The target is the RsmF rRNA methyltransferase first C-terminal domain-containing protein from Eubacteriales.

Target sequence: PFKPEKPAKPCKEWLEFAGKYFPALADRPLLKAGELLLLPPETPLPPHKLRVMRCGVAAGTVQKNRFVPAHHLFTAFGHTCTNQERLTLDDERTAAWLRGEEIEARTAENGWCCVLVDGFSLGAGKVSGGKVKNHYPKALRNLK

Starting nanobody, numbered sequentially along the chain: EVQLVESGGGLVQAGGSLRLSCVASGINISNASMAWYRQPPGNERDWVATILRRGTIYADSVKGRFTVSRDNAKNTLYLQMNSLEPEDTATYYCWDSDNAIWGQGTLVTVSS

In silico complex, binder last:
Amino acid sequence: PFKPEKPAKPCKEWLEFAGKYFPALADRPLLKAGELLLLPPETPLPPHKLRVMRCGVAAGTVQKNRFVPAHHLFTAFGHTCTNQERLTLDDERTAAWLRGEEIEARTAENGWCCVLVDGFSLGAGKVSGGKVKNHYPKALRNLK
Amino acid sequence: EVQLVESGGGLVQAGGSLRLSCVASGINISNASMAWYRQPPGNERDWVATILRRGTIYADSVKGRFTVSRDNAKNTLYLQMNSLEPEDTATYYCWDSDNAIWGQGTLVTVSS
Repeated sequence: PFKPEKPAKPCKEWLEFAGKYFPALADRPLLKAGELLLLPPETPLPPHKLRVMRCGVAAGTVQKNRFVPAHHLFTAFGHTCTNQERLTLDDERTAAWLRGEEIEARTAENGWCCVLVDGFSLGAGKVSGGKVKNHYPKALRNLK
Repeated sequence: EVQLVESGGGLVQAGGSLRLSCVASGINISNASMAWYRQPPGNERDWVATILRRGTIYADSVKGRFTVSRDNAKNTLYLQMNSLEPEDTATYYCWDSDNAIWGQGTLVTVSS
């Protein structure tokens, strides 16, 4: 269901998460739509580009006193993420990642990470045990 | 080319102080979001603090002991570390989020 976006109150869980993983975003204002926290667009929306259901980038939610990031945070801002697994187009891991598989962690440390191909973000991963677990949802494949 | 070079690490006794420097070249740090991280021996990299245009956010473990500042004229980010404890032993890294660039790190060893 649609919920109006409103200014969000300061959120310690977001500030700690963003300070760690997305320091470029930590002092940006947030909007809230229900329980979802959103980063407003960096530029005004063009007159002919109206996205009725979403205005800005979904940042995530607070669940059990933890910030749970939204996948779109990583696709939109992943180039600024402090924890990155960087692939190239000809890396064998790139095809595996796009199929939704786990890949070997070679540069990212444990925790949340952004997976990039030639500098372009493919979305969120979670690193543990030397592997990047795929948080690439099927909806992003439909979005291209 | 963008580079971050950390310095100021060394051996210090518990209770002591050190100031780390991160000198940037190829970028202007004056409004950049920058951060300090540390990697204790044999452990993952931990977040220490992030300096923003309008303030600084600290990890709970360092609040009240560490202070981040920047000197825009010298294009340098500082980490002032007071009341050091052996648990602060780590390689300290500077991060620039605009370019997704780490420095090479500087080792801090705190002995009891």

Nothing here is measured: all structures and effects on binding are computed predictions.

## Mutant 1

With threonine 50 to serine and arginine 53 to asparagine, both in the binder's CDR2, affinity will probably fall sharply. In the starting baseline, Thr50 hydrogen-bonds to the backbone of target Gly19 and rests against Gly19 and Pro23, while Arg53 only grazes target Asp27. Serine keeps the hydroxyl but lacks a methyl group that may support this fit. The mutant has no reliable docking position, and either replacement could be responsible.

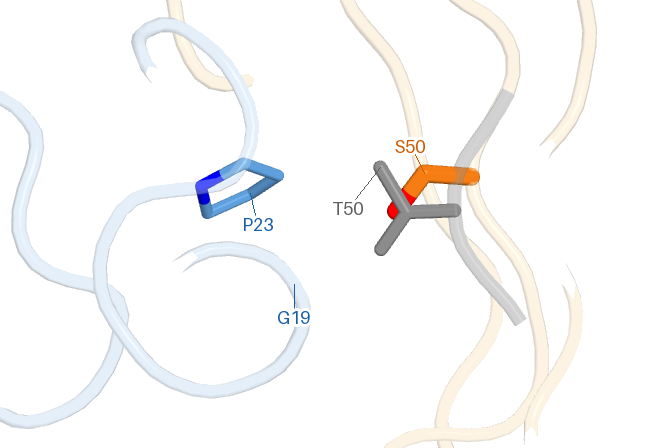
Threonine 50 to serine near target Gly19 and Pro23, with the old side chain gray, the new one orange and target residues blue. The close-ups each come from a single predicted structure, whose polar contacts are dashed; some don't hold up in repeat predictions, and the text doesn't count them.

## Mutant 2

After serine 97 to aspartate in CDR3, the binder is predicted to lose much affinity relative to the baseline. Ser97 lies against target Ala24, and with aspartate no convincing complex forms. A carboxylate is costly to strip of water, which may make it a poor neighbor for this nonpolar helical residue.

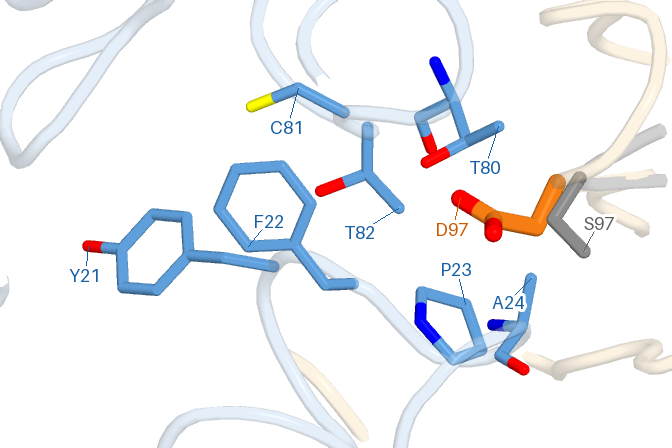
Serine 97 to aspartate, overlaid on the baseline pose near target Pro23, Ala24 and Thr82.

## Mutant 3

Combining leucine 52 to tyrosine in CDR2 with serine 97 to threonine in CDR3 seems to hurt predicted binding badly. In the baseline, Leu52 contacts target Ala26 and Asp27, and Ser97 contacts Ala24. Both replacements add bulk, but the mutant's placement is too uncertain to show what either does.

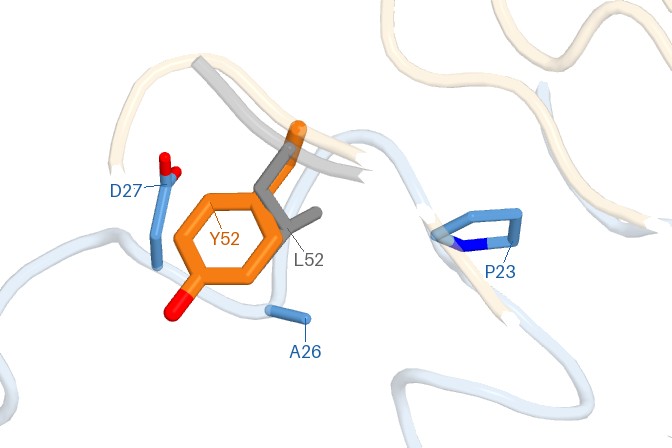
Leucine 52 to tyrosine, overlaid on the baseline pose beside target Pro23, Ala26 and Asp27.

## Mutant 4

With alanine 100 to arginine in CDR3, the modelled interface is likely better than the baseline's. Ala100 hardly reaches target His79 and Gln84. Arginine brings its positive charge close to target Arg86, which does not explain a gain.

The binder's framework contacts also rearrange. Glu44 trades a hydrogen bond to target Asn110 for a salt bridge with Lys20. Tyr37 leaves target Thr82, settles against Lys20 and hydrogen-bonds to the Gly19 backbone, as binder Trp47 loses its own bond there. The benefit may therefore be indirect. Arg100 joins the baseline.

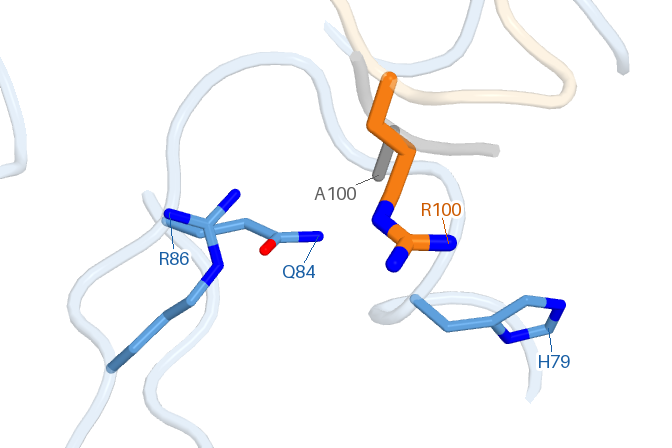
Alanine 100 to arginine beside target His79, Gln84 and Arg86.

## Mutant 5

The form carrying leucine 52 to tyrosine, arginine 54 to serine and serine 97 to alanine is expected to perform far worse than the baseline. Beforehand, in CDR2, Leu52 leans on target Asp27 and Arg54 just brushes it, while Ser97 in CDR3 skims Pro23 and Ala24. The mutant cannot be placed with confidence, and these light contacts do not explain so large a drop.

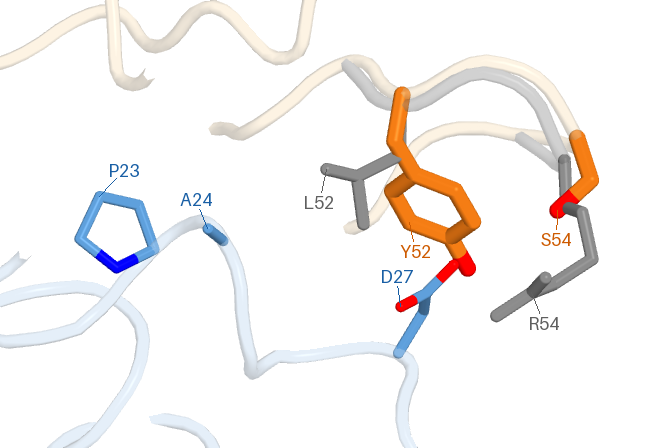
Leucine 52 to tyrosine and arginine 54 to serine, overlaid on the baseline pose near target Pro23, Ala24 and Asp27.

## Mutant 6

Given leucine 52 to tyrosine, tryptophan 95 to phenylalanine and serine 97 to alanine, affinity will probably rise greatly. Tyr52 covers target Ala26 as well as Asp27. In CDR3, the smaller Phe95 keeps tryptophan's contact with target Thr82 and adds Pro23, and Ala97 sits properly against Pro23 and Ala24. Nonpolar side chains plausibly suit this proline and alanine patch.

The binder also shifts. Its Tyr37 returns to target Thr82, giving up the Gly19 bond and Lys20 packing, and its Glu44 leaves the salt bridge for a place beside the like-charged Glu109. Mutant 5 shares two of these replacements, so keeping Arg54, gaining Phe95 or both appear to matter. All three replacements enter the baseline.

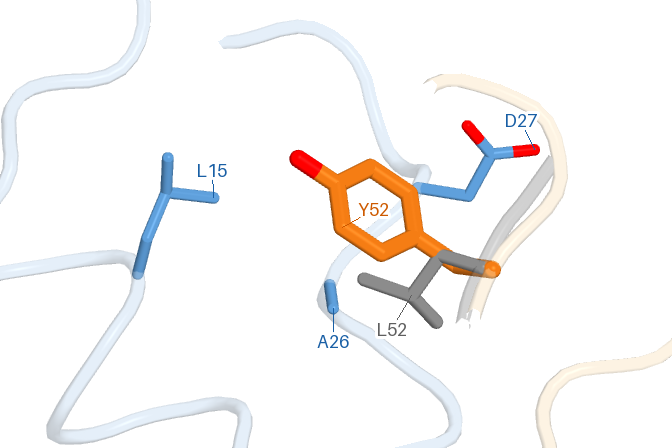
Leucine 52 to tyrosine near target Leu15, Ala26 and Asp27, with the old binder superimposed on the new pose.

## Mutant 7

After arginine 54 to serine, isoleucine 57 to valine and arginine 100 to aspartate, the binder is predicted to show a large loss in affinity. In the current baseline, Arg54 makes a salt bridge and a backbone hydrogen bond with target Asp27. Ile57, also in CDR2, lies on target Leu15 and Glu16, and Arg100 touches His79 and bonds to its backbone. All three side chains shorten, perhaps losing their reach, and no dependable pose emerges. Their separate effects are unresolved.

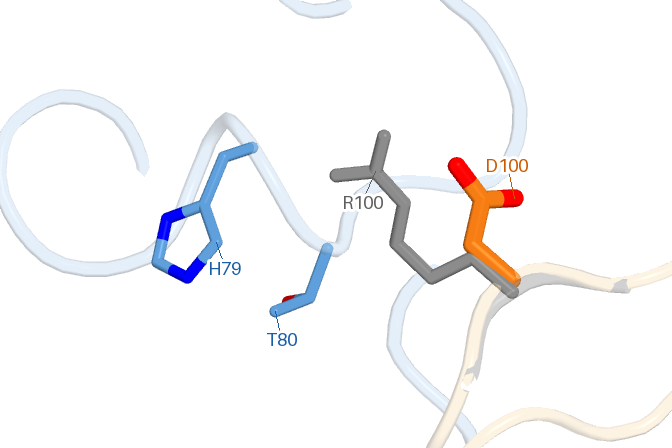
Arginine 100 to aspartate, overlaid on the baseline pose beside target His79 and Thr80.

## Mutant 8

Together, threonine 50 to tyrosine, phenylalanine 95 to threonine and arginine 100 to leucine seem very harmful to predicted binding. Tyrosine may crowd the spot where Thr50 meets target Gly19 and Pro23. Threonine removes the ring lying on target Pro23 and Thr82, and leucine's side chain cannot hydrogen-bond to His79. With no trustworthy complex to inspect, each remains only a possible cause.

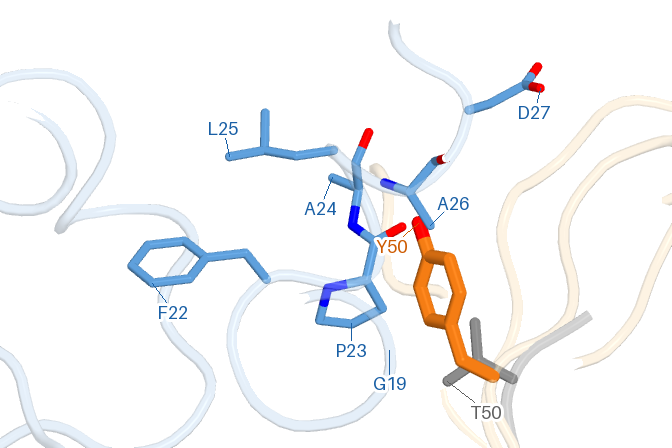
Threonine 50 to tyrosine, overlaid on the baseline pose near target Gly19 and Pro23.

## Mutant 9

With arginine 54 to serine alone, the modelled interface is likely worse than the baseline's. Serine still hydrogen-bonds to target Asp27, but arginine's salt bridge and its bond to that residue's backbone are gone. A short polar side chain apparently engages this loop too little to make up the difference. The baseline keeps Arg54.

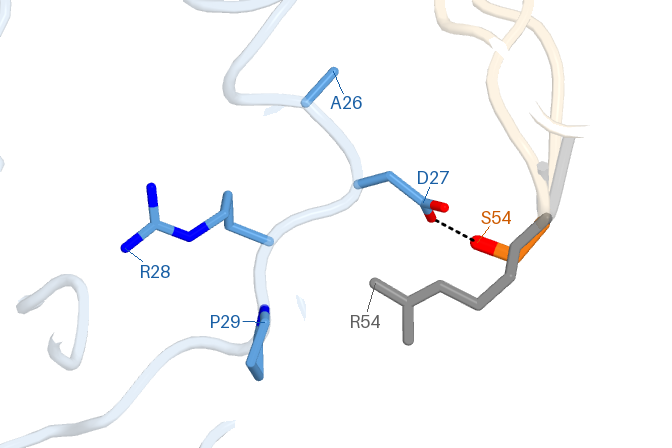
Arginine 54 to serine beside target Ala26, Asp27 and Arg28.

## Mutant 10

The tyrosine 52 to phenylalanine form is expected to perform on a par with the baseline. Both rings lie against target Ala26 and Asp27, suggesting that the ring does the work and the hydroxyl adds little in this pose. Tyr52 stays.

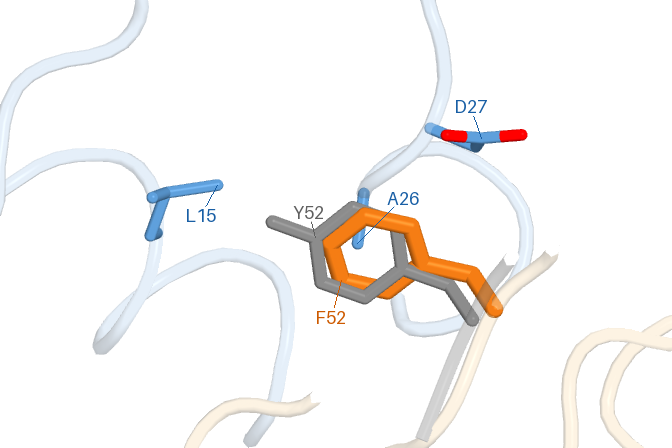
Tyrosine 52 to phenylalanine near target Leu15, Ala26 and Asp27.

## Mutant 11

With serine 33 to glutamate in CDR1, affinity will probably drop steeply. Ser33 makes only glancing contact with target Pro23 and Ala24, yet the mutant finds no credible binding position. As with aspartate at binder position 97, a larger, charged side chain may be hard to accommodate beside this nonpolar patch.

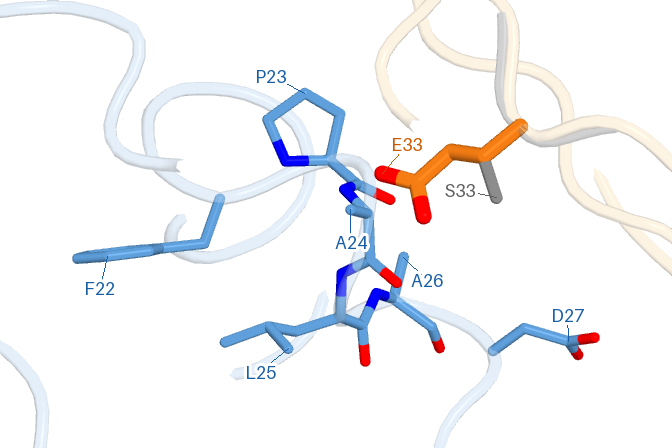
Serine 33 to glutamate, overlaid on the baseline pose near target Pro23, Ala24 and Asp27.

## Mutant 12

After phenylalanine 95 to tryptophan and arginine 100 to glycine, predicted affinity falls far below the baseline's. The bulkier tryptophan may no longer fit against target Pro23 and Thr82, and glycine has no side chain to offer His79. Docking becomes uncertain. Earlier baselines accommodate Trp95, so it cannot simply be assigned the loss.

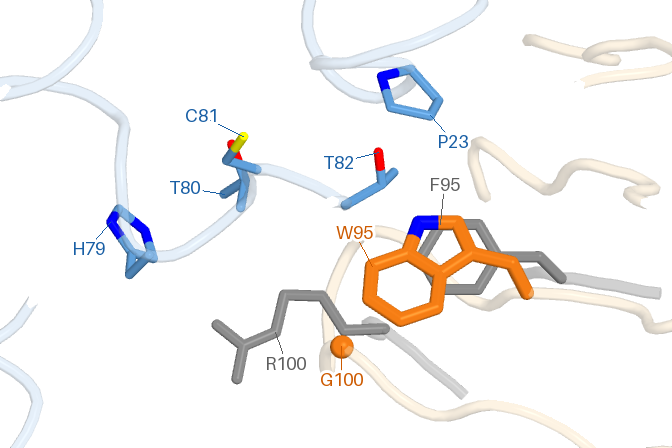
Phenylalanine 95 to tryptophan and arginine 100 to glycine near target Pro23, His79 and Thr82.

## Mutant 13

Arginine 54 to tyrosine seems to make little difference to predicted binding. The salt bridge and backbone bond to target Asp27 give way to ring packing on the same residue, and binder Tyr37 gains a hydrogen bond to target Thr82. Positive charge is thus apparently optional here. Read alongside serine, this suggests that a large side chain can serve through either packing or charge pairing. Arg54 is retained.

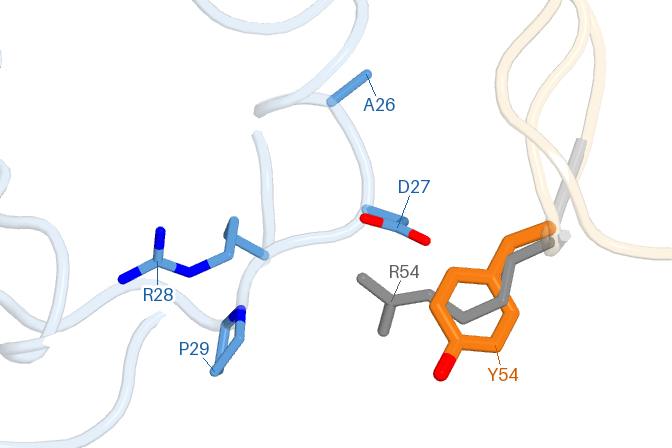
Arginine 54 to tyrosine beside target Ala26, Asp27 and Arg28.

## Mutant 14

With alanine 59 to valine in CDR2 and alanine 97 to valine in CDR3, the modelled interface is likely better than the baseline's. Ala59 has no consistent partner, whereas valine reaches target Glu16. Val97 keeps the contacts with target Pro23 and Ala24 and may fill that space more fully.

In the binder's framework, Glu44 regains its salt bridge with target Lys20 and sheds the charge clash with Glu109. Tyr37 moves its backbone hydrogen bond from Lys20 to Gly19, and packs against Lys20 instead of Thr82. Neither valine is tested alone, and both enter the baseline.

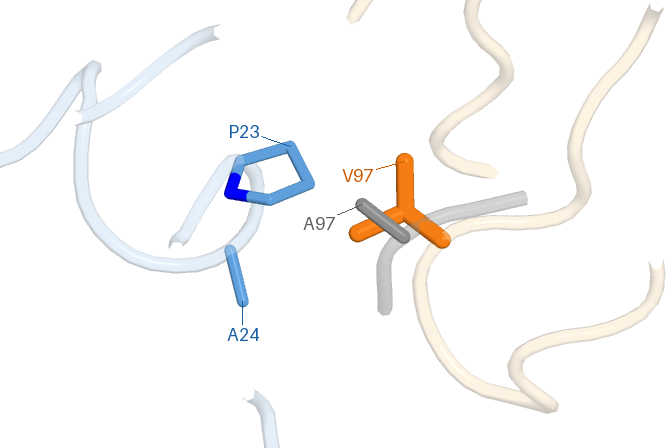
Alanine 97 to valine beside target Pro23 and Ala24.

## Mutant 15

The form with tyrosine 52 to leucine and arginine 100 to lysine is expected to perform much worse than the baseline. Leucine still touches target Asp27 but lacks the hydrogen bond that Tyr52 now makes to the Pro23 backbone. Arg100 bonds to the backbone of target His79 and rests on Thr80, while lysine merely brushes His79, Thr80, Cys81 and Gln84. Either loss could account for the result, and the baseline stands.

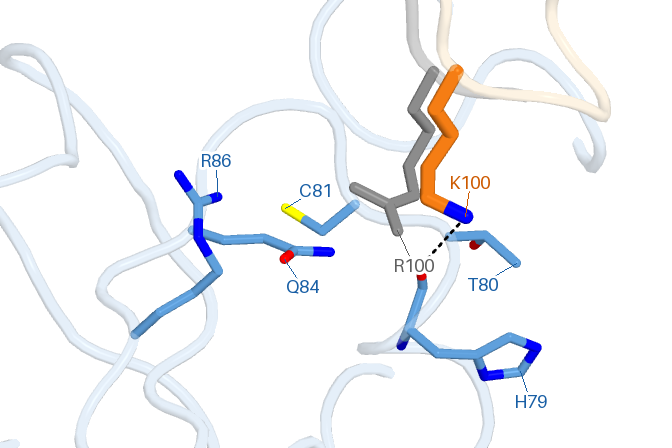
Arginine 100 to lysine near target His79, Thr80, Gln84 and Arg86.

## What the target wants

The best design is mutant 14, predicted with a confident interface and far stronger binding than the start. It carries Tyr52, Val59, Phe95, Val97 and Arg100.

Final sequence: EVQLVESGGGLVQAGGSLRLSCVASGINISNASMAWYRQPPGNERDWVATIYRRGTIYVDSVKGRFTVSRDNAKNTLYLQMNSLEPEDTATYYCFDVDNRIWGQGTLVTVSS

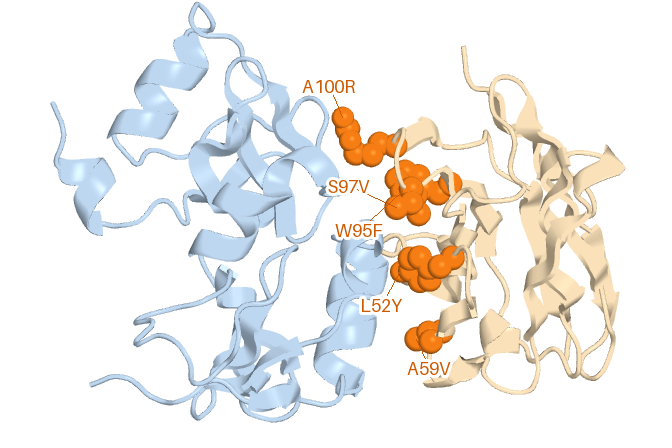
The whole final complex, with the target pale blue, the binder pale orange and side chains that differ from the start as orange spheres.

The predictions favor nonpolar cover for target Pro23, Ala24 and Thr82, supplied by binder Phe95 and a small hydrophobic residue at 97. Around target Asp27, they favor an aromatic ring at binder 52 and a large side chain, arginine or tyrosine, at 54. Arginine at binder 100 is preferred beside target His79 and Thr80 despite the nearby Arg86, although alternatives other than alanine appear only in combinations.

Binder Trp47, Ile57 and Val59 provide hydrophobic packing along the target's helical stretch from Leu15 to Lys20. The framework adds polar anchors: Tyr37 bonds to the target's Gly19 backbone, Glu44 pairs with Lys20, and Arg45 pairs with Glu109.

The predictions disfavor acidic residues at binder 33 and 97, and serine at 54. Keeping Thr50 also looks prudent, though both of its replacements come with other changes.